The target is the restriction endonuclease type IV Mrr domain-containing protein from Saccharibacter sp. 17.LH.SD.

Target sequence: MTPLDYERFCTHLLQQAGWKAHLTPNGSDQGADIIATRRSVRLVVQCKLYNRPVGNRAVQEIFTACQHQRGNLAAVVSNAGYTRHARQLAESTGVYLLHHRQLEELDETTPSAKQTAFL

Starting minibinder: SEEEREVEKVNEELFKFFDEHDEGGEEEAEEFVKKLPESIKRVFERLLRENPQKAEKAKTPMGILVVMHALFVKYLVREARAR

Backbone model:
Amino acid sequence: MTPLDYERFCTHLLQQAGWKAHLTPNGSDQGADIIATRRSVRLVVQCKLYNRPVGNRAVQEIFTACQHQRGNLAAVVSNAGYTRHARQLAESTGVYLLHHRQLEELDETTPSAKQTAFL
Amino acid sequence: SEEEREVEKVNEELFKFFDEHDEGGEEEAEEFVKKLPESIKRVFERLLRENPQKAEKAKTPMGILVVMHALFVKYLVREARAR
Repeated sequence: MTPLDYERFCTHLLQQAGWKAHLTPNGSDQGADIIATRRSVRLVVQCKLYNRPVGNRAVQEIFTACQHQRGNLAAVVSNAGYTRHARQLAESTGVYLLHHRQLEELDETTPSAKQTAFL
Repeated sequence: SEEEREVEKVNEELFKFFDEHDEGGEEEAEEFVKKLPESIKRVFERLLRENPQKAEKAKTPMGILVVMHALFVKYLVREARAR
């Protein structure tokens, strides 16, 4: 599975969960791979296909990209875990840290408690 | 701006610090704080006053760096949008 295949996979999962989701144009927005909308919520997503825990840079990248995309919610989605400090930065910036399995039931009303329940 | 460039430089050092100290690092955090430029300390204090809810978490050297990193991430986005 390539990084692009993973992005397409995550896009599909969001679509199955009821989001209008699409890949961003490659190279046009730093750190944003998917834009997903549902009702009045605009979710901006970065996908990380990693063999090691995702660190702070991904969190800053999607936080920045979300502002550029005028998103309401920012998320990193990965097959891997997240470092302790990535979780701390995400909490401080409001970025969601998700595993791709969590996309299947994600909706626009996902509470902050679900962010703390994510691994 | 010169302030923004200094903040960017320190924020890159914070990324390296957190990569190197995913666990532990309290003594290294104390040394990091001691070596901060006064200009950076003034920016941090200004941003912390704008975000008083974060003061509770900035009581240890490690807590200071965690809060500083988050505030500087937000600062850099804000400054980029203002241009």

All structures here are computed, so every effect on binding is a prediction rather than a measurement.

## Tyrosine at 62

Is changing the binder's methionine 62 to tyrosine predicted to improve binding, or is it a liability? It's a liability. Met62, in the fifth helix, only grazes the target's His85, and with tyrosine the complex cannot be modelled reliably. A rigid ring may fit this edge poorly, though so faint a contact explains little.

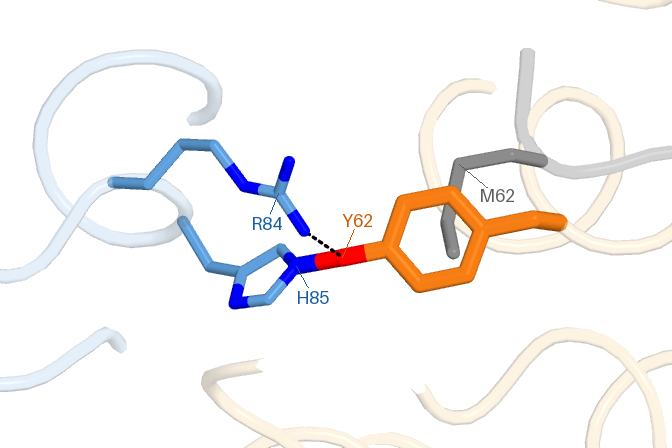
Methionine 62 to tyrosine near the target's Arg84 and His85, with the old side chain gray, the new one orange and target residues blue. In every panel, a dashed line is a polar contact in that particular model; the text goes by what most predictions agree on, which may be fewer bonds.

## Positions 18 and 73

How does a candidate with phenylalanine 18 to leucine and valine 73 to asparagine stack up on predicted binding? It falls behind the current lead, still the starting design.

The binder's Phe18, in the first helix, rests against the target's His85, while Val73, in the fifth, meets the target's Gln60 and Phe63. The candidate has no dependable pose. Losing a ring or putting a polar amide against Phe63 could each be responsible.

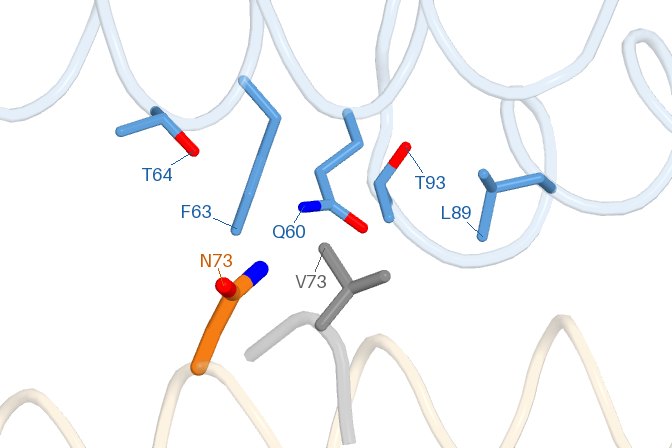
Valine 73 to asparagine, overlaid on the earlier pose, with the target's Gln60, Phe63, Thr64, Leu89 and Thr93.

## Swapping charges at 13 and 16

Are glutamate 13 to lysine and lysine 16 to glutamate together predicted to improve on the current lead? Yes, they are an improvement, and both carry forward.

Neither first-helix position touches the target consistently, before or after, so contacts don't explain the gain. The swap might steady the binder's helix, but neither edit can be credited alone.

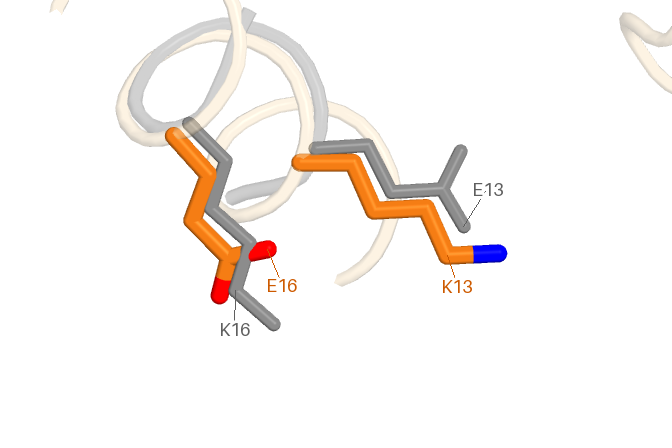
Glutamate 13 to lysine and lysine 16 to glutamate, with no target residue close enough to draw.

## Glutamine at 74

Can lysine 74 to glutamine out-bind the current lead in the predictions? No, it falls far short.

From the fifth helix, the binder's Lys74 lies against the target's Phe63 and Thr93 and hydrogen-bonds to the backbone of Ser92. With glutamine, the binder's placement becomes uncertain. Lysine offers a long, greasy stem with a charged tip, and the shorter, neutral glutamine probably cannot do both jobs.

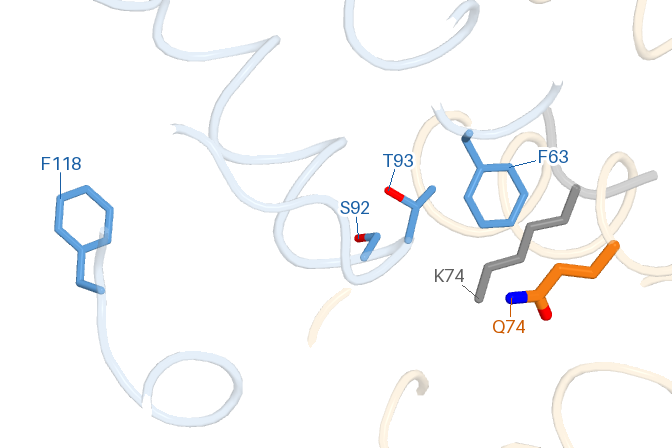
Lysine 74 to glutamine, with the target's Phe63, Ser92, Thr93 and Phe118.

## Positions 15 and 22

Are phenylalanine 15 to tyrosine and aspartate 22 to leucine expected to increase affinity? No, a large decrease is expected.

The binder's Phe15, in the first helix, covers the target's Asn56, Arg57 and Gln60. Asp22, in the following loop, sits against the target's Thr83 and makes backbone hydrogen bonds with Arg84. No convincing complex emerges. The added hydroxyl may crowd the site, or leucine may disrupt the loop's polar grip.

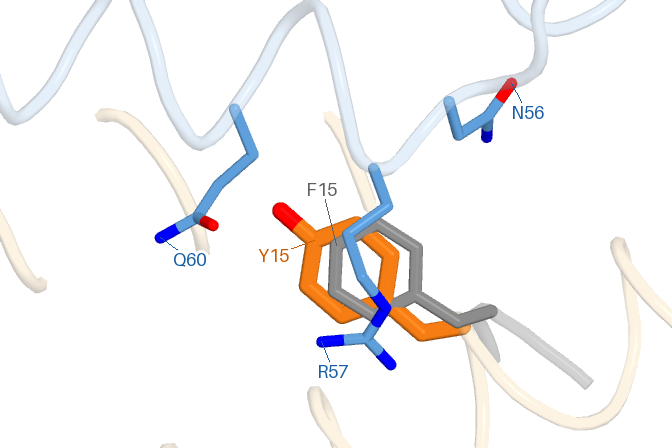
Phenylalanine 15 to tyrosine, with the target's Asn56, Arg57 and Gln60.

## Positions 18 and 66

With phenylalanine 18 to tyrosine and valine 66 to alanine, is the binder predicted to be stronger or weaker than the current lead? Much weaker.

In the lead, Phe18 contacts the target's His85, and Val66, in the fifth helix, leans on the target's Gln88. The edits add a hydroxyl at one site and remove packing surface at the other. Either might explain why the candidate lacks a trustworthy pose.

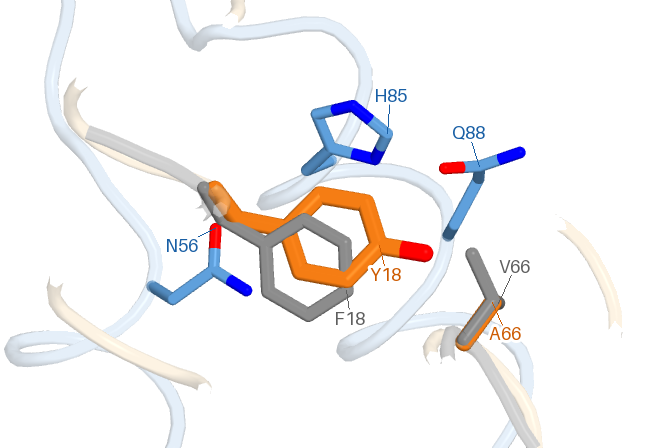
Phenylalanine 18 to tyrosine and valine 66 to alanine, overlaid on the earlier pose, with the target's Asn56, His85 and Gln88.

## Glutamates 12 and 23

Do glutamate 12 to alanine and glutamate 23 to arginine help predicted binding, or are they a liability? They're a serious liability.

The binder's Glu12, in the first helix, forms a salt bridge with the target's Arg57, and Glu23, in the loop, brushes the target's Arg84. The candidate cannot be placed with confidence. Both edits remove negative charge near a target arginine, and Arg23 could add repulsion, but their effects can't be separated.

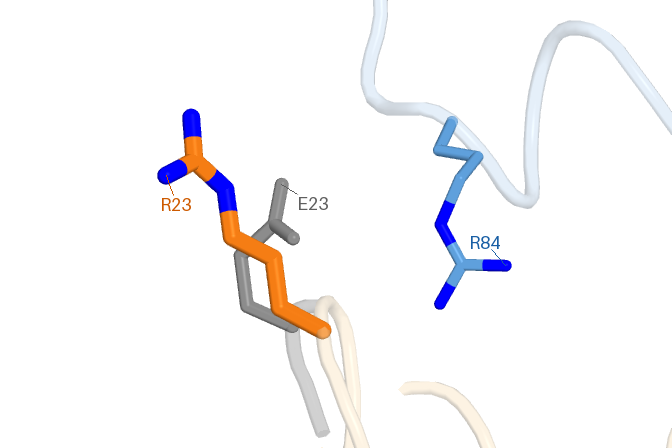
Glutamate 23 to arginine beside the target's Arg84.

## Leucines at 21 and 22

Where does histidine 21 to leucine with aspartate 22 to leucine stand against the current lead on predicted binding? Far behind it.

The binder's His21 shares a backbone hydrogen bond with the target's His85, next to Asp22's bonds with Arg84. The edited complex is too uncertain to read. Backbone bonds depend on loop shape, which a pair of hydrophobic side chains may disturb.

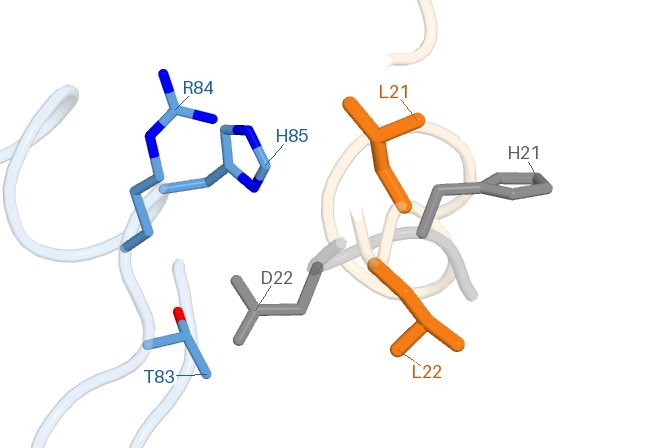
Histidine 21 to leucine and aspartate 22 to leucine, with the target's Thr83, Arg84 and His85.

## Positions 18 and 22

Is phenylalanine 18 to leucine plus aspartate 22 to glutamate a predicted improvement on the current lead? No, it's a big step backward.

Again no reliable pose appears. Glutamate keeps the charge of the binder's Asp22 but may be too long for the fit against the target's Thr83 and Arg84. Leucine also removes the ring beside the target's His85, so the blame stays unassigned.

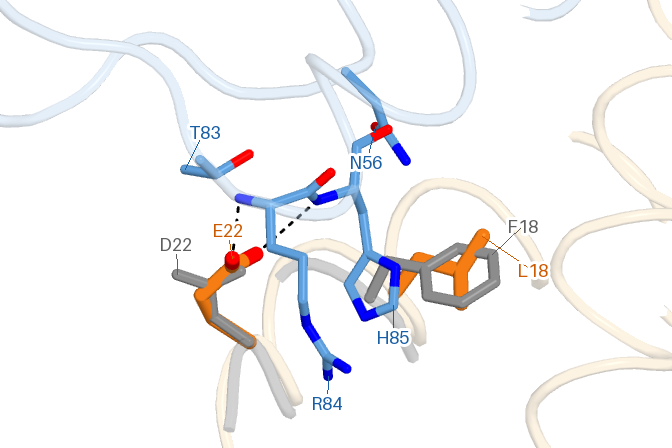
Aspartate 22 to glutamate and phenylalanine 18 to leucine, with the target's Asn56, Thr83, Arg84 and His85.

## Asparagine at 22

Can aspartate 22 to asparagine beat the current lead on modelled binding? No, it roughly ties, and aspartate stays.

Asn22 still rests on the target's Thr83 and bonds to Arg84 through its own backbone, though the bond to Arg84's backbone disappears. Charge therefore seems dispensable here. A short polar shape may matter more, which fits the earlier leucine and glutamate results.

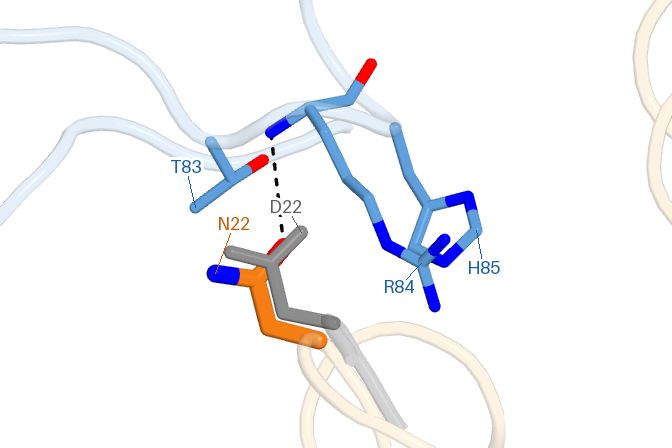
Aspartate 22 to asparagine, with the target's Thr83, Arg84 and His85.

## Positions 12 and 81

Should glutamate 12 to histidine with arginine 81 to leucine raise the computed affinity? No, a decrease is expected.

Histidine lacks the negative charge that pairs the binder's Glu12 with the target's Arg57. Arg81, near the end of the fifth helix, hydrogen-bonds to the target's Gln67 but sits near the like-charged Arg70. Leucine would remove both bond and repulsion. The candidate's pose is unresolved, and either edit could be the cause.

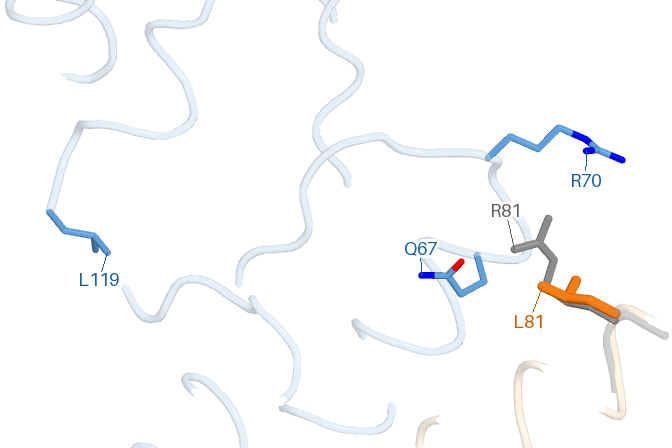
Arginine 81 to leucine, with the target's Gln67, Arg70 and Leu119.

## Lysine at 12

Does glutamate 12 to lysine make a stronger or weaker binder than the current lead, as modelled? Weaker.

The salt bridge to the target's Arg57 vanishes, and Lys12 finds no lasting partner. The binder shifts: Phe18 gains contact with the target's Asn56, but Asn11 loses its hydrogen bond to Gln60 and Phe15 slips off Asn56 and Arg57. Together with the alanine and histidine candidates, this suggests that Arg57 favors an acidic partner.

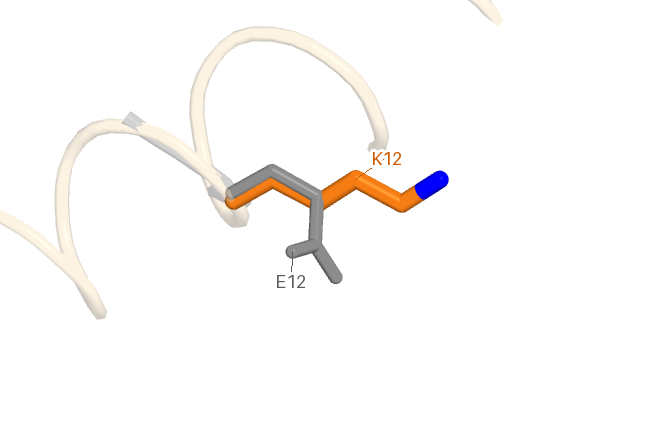
Glutamate 12 to lysine, with the old binder overlaid on the new pose and no target residue close enough to draw.

## Tyrosine at 66

Is valine 66 to tyrosine a predicted help or a liability? It's a liability.

Where the binder's Val66 meets only the target's Gln88, tyrosine also reaches Leu89 and His85, hydrogen-bonding to the latter. But the pose moves, breaking the binder's Glu12 salt bridge and Asn11 hydrogen bond. Its Asp19 pairs with the target's Arg57 instead, apparently without making up the loss. Richer local contacts can come at a cost elsewhere.

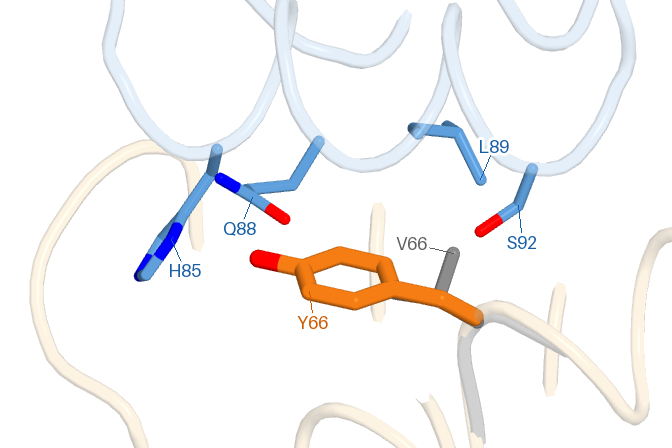
Valine 66 to tyrosine, with the old binder overlaid on the new pose and the target's His85, Gln88, Leu89 and Ser92.

## Positions 18 and 70

How does phenylalanine 18 to serine with alanine 70 to methionine compare with the current lead on predicted binding? It trails by a long way.

Serine removes the ring that meets the target's His85. The binder's Ala70, in the fifth helix, just skims the target's Leu89 and Ser92, where methionine may lack room. The modelling settles on no credible arrangement. Every Phe18 replacement so far has lost ground, but always alongside another edit.

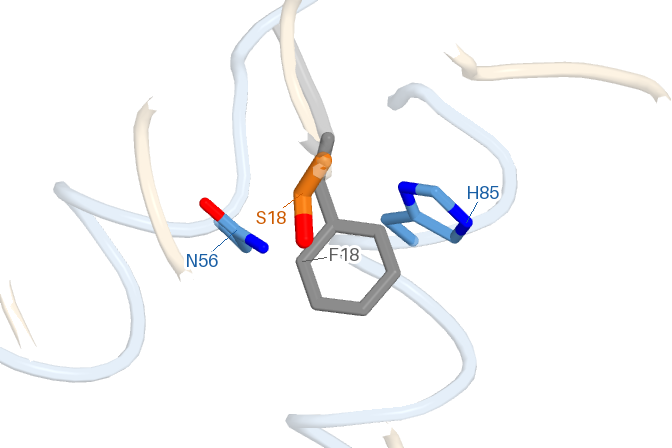
Phenylalanine 18 to serine, with the target's Asn56 and His85.

## Leucine at 81

Is arginine 81 to leucine, by itself, predicted to improve on the current lead? No, they are roughly equal, and arginine stays.

Leu81 trades the hydrogen bond and nearby repulsion for packing against the target's Gln67 and His68. The binder's Val73 and Arg78 also pick up the target's Leu89 and Leu119, respectively. These changes seem to cancel, which points to histidine 12 as the likelier problem in the earlier pairing.

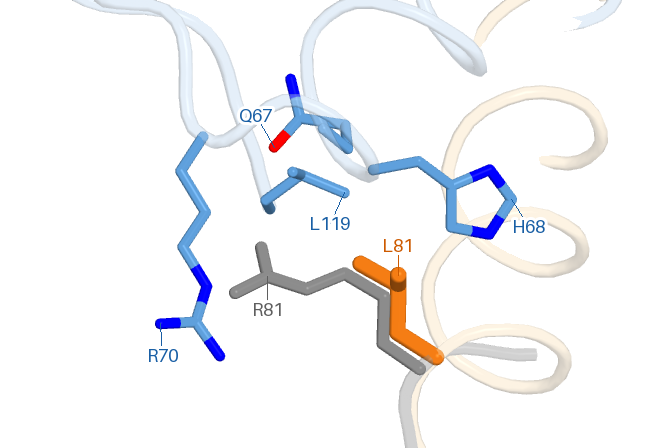
Arginine 81 to leucine, with the target's Gln67, His68, Arg70 and Leu119.

## Valine at 15

Can phenylalanine 15 to valine out-bind the current lead in the models? Yes, by a wide margin, and it becomes the new lead.

Val15 keeps only the contact with the target's Arg57. However, the binder's Phe18 now reaches Asn56, its His69 hydrogen-bonds to Gln60, and its Lys54, in the fourth helix, bonds to Ser92. The losses include Asn11's bond to the target's Gln60 and Val77's contact with Thr64, while Arg81 escapes the target's Arg70. A smaller side chain probably lets the neighbors seat better, consistent with the poor showing of the candidate carrying Tyr15.

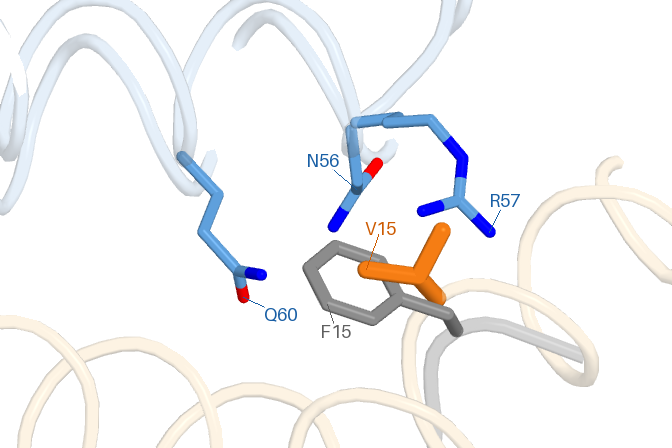
Phenylalanine 15 to valine, with the target's Asn56, Arg57 and Gln60.

## Threonine at 69

Is histidine 69 to threonine expected to increase affinity? No, a steep drop is expected.

From the fifth helix, the binder's His69 hydrogen-bonds to the target's Asn56 and Gln60 and nestles against Asn56 and Leu89. Threonine touches Gln60 and Leu89 but makes neither bond, probably because it is too short. The pose shifts, and despite some new contacts, the binder's Glu12 and Val15 both lose the target's Arg57.

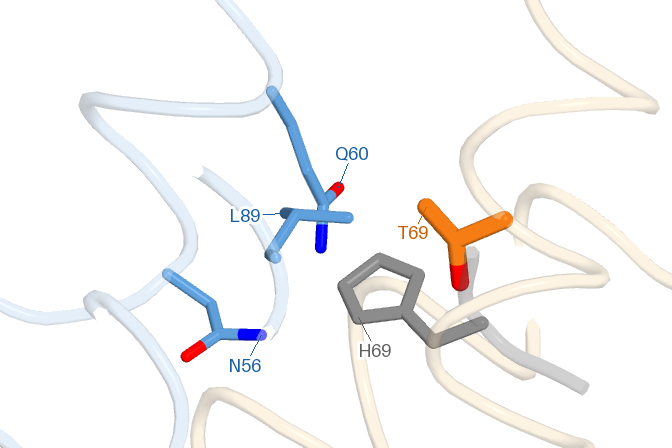
Histidine 69 to threonine, with the target's Asn56, Gln60 and Leu89.

## Arginine at 62

Is methionine 62 to arginine predicted to bind more strongly or weakly than the current lead? Neither, it's about on par, and methionine stays.

Arg62 sits near the target's like-charged Arg84. The binder's Asp19 and Asp22 gain hydrogen bonds, while its Phe18 packing and His69 bond with the target's Asn56 are lost, as is Lys54's bond to Ser92. Given the tyrosine result, this position may accept flexible chains more readily than a ring.

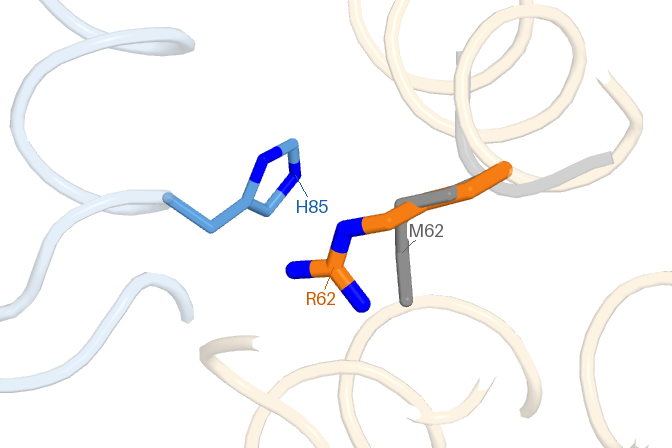
Methionine 62 to arginine, with the target's His85.

## What this target wants

The best design combines glutamate 13 to lysine, lysine 16 to glutamate and phenylalanine 15 to valine. It is predicted to bind far better than the start, with a confidently modelled interface.

Final sequence: SEEEREVEKVNEKLVEFFDEHDEGGEEEAEEFVKKLPESIKRVFERLLRENPQKAEKAKTPMGILVVMHALFVKYLVREARAR

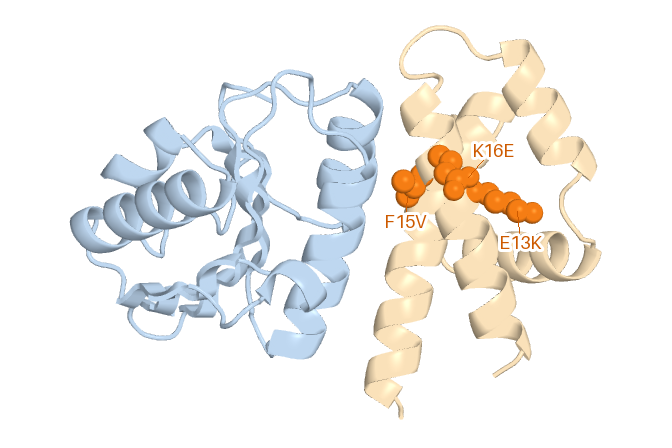
The final complex, with the target pale blue, the binder pale orange and side chains that differ from the start as orange spheres.

On the binder's first helix, the predictions favor an acid at 12 and a compact valine at 15, both facing the target's Arg57. Asp19 adds a salt bridge to the target's Arg52. Phe18, against Asn56 and His85, looks worth keeping, although it is never edited alone. Loop position 22 suits a short polar residue, aspartate or asparagine, beside the target's Thr83 and Arg84.

On the fifth helix, they favor histidine at 69 to bridge the target's Asn56 and Gln60, and lysine at 74 to lie along Phe63 and Thr93 and reach Ser92. Valines at 66, 73 and 77 supply modest packing against the target's Gln88, Gln60, Phe63 and Gln67. Positions 62 and 81 allow some variation.

The predictions discourage reversing the charge at 12, shortening the side chains at 69 or 74, making the loop hydrophobic, and placing aromatic rings at 15, 62 or 66. Overall, they favor side chains that let the whole binder sit well over those that make the most contacts themselves.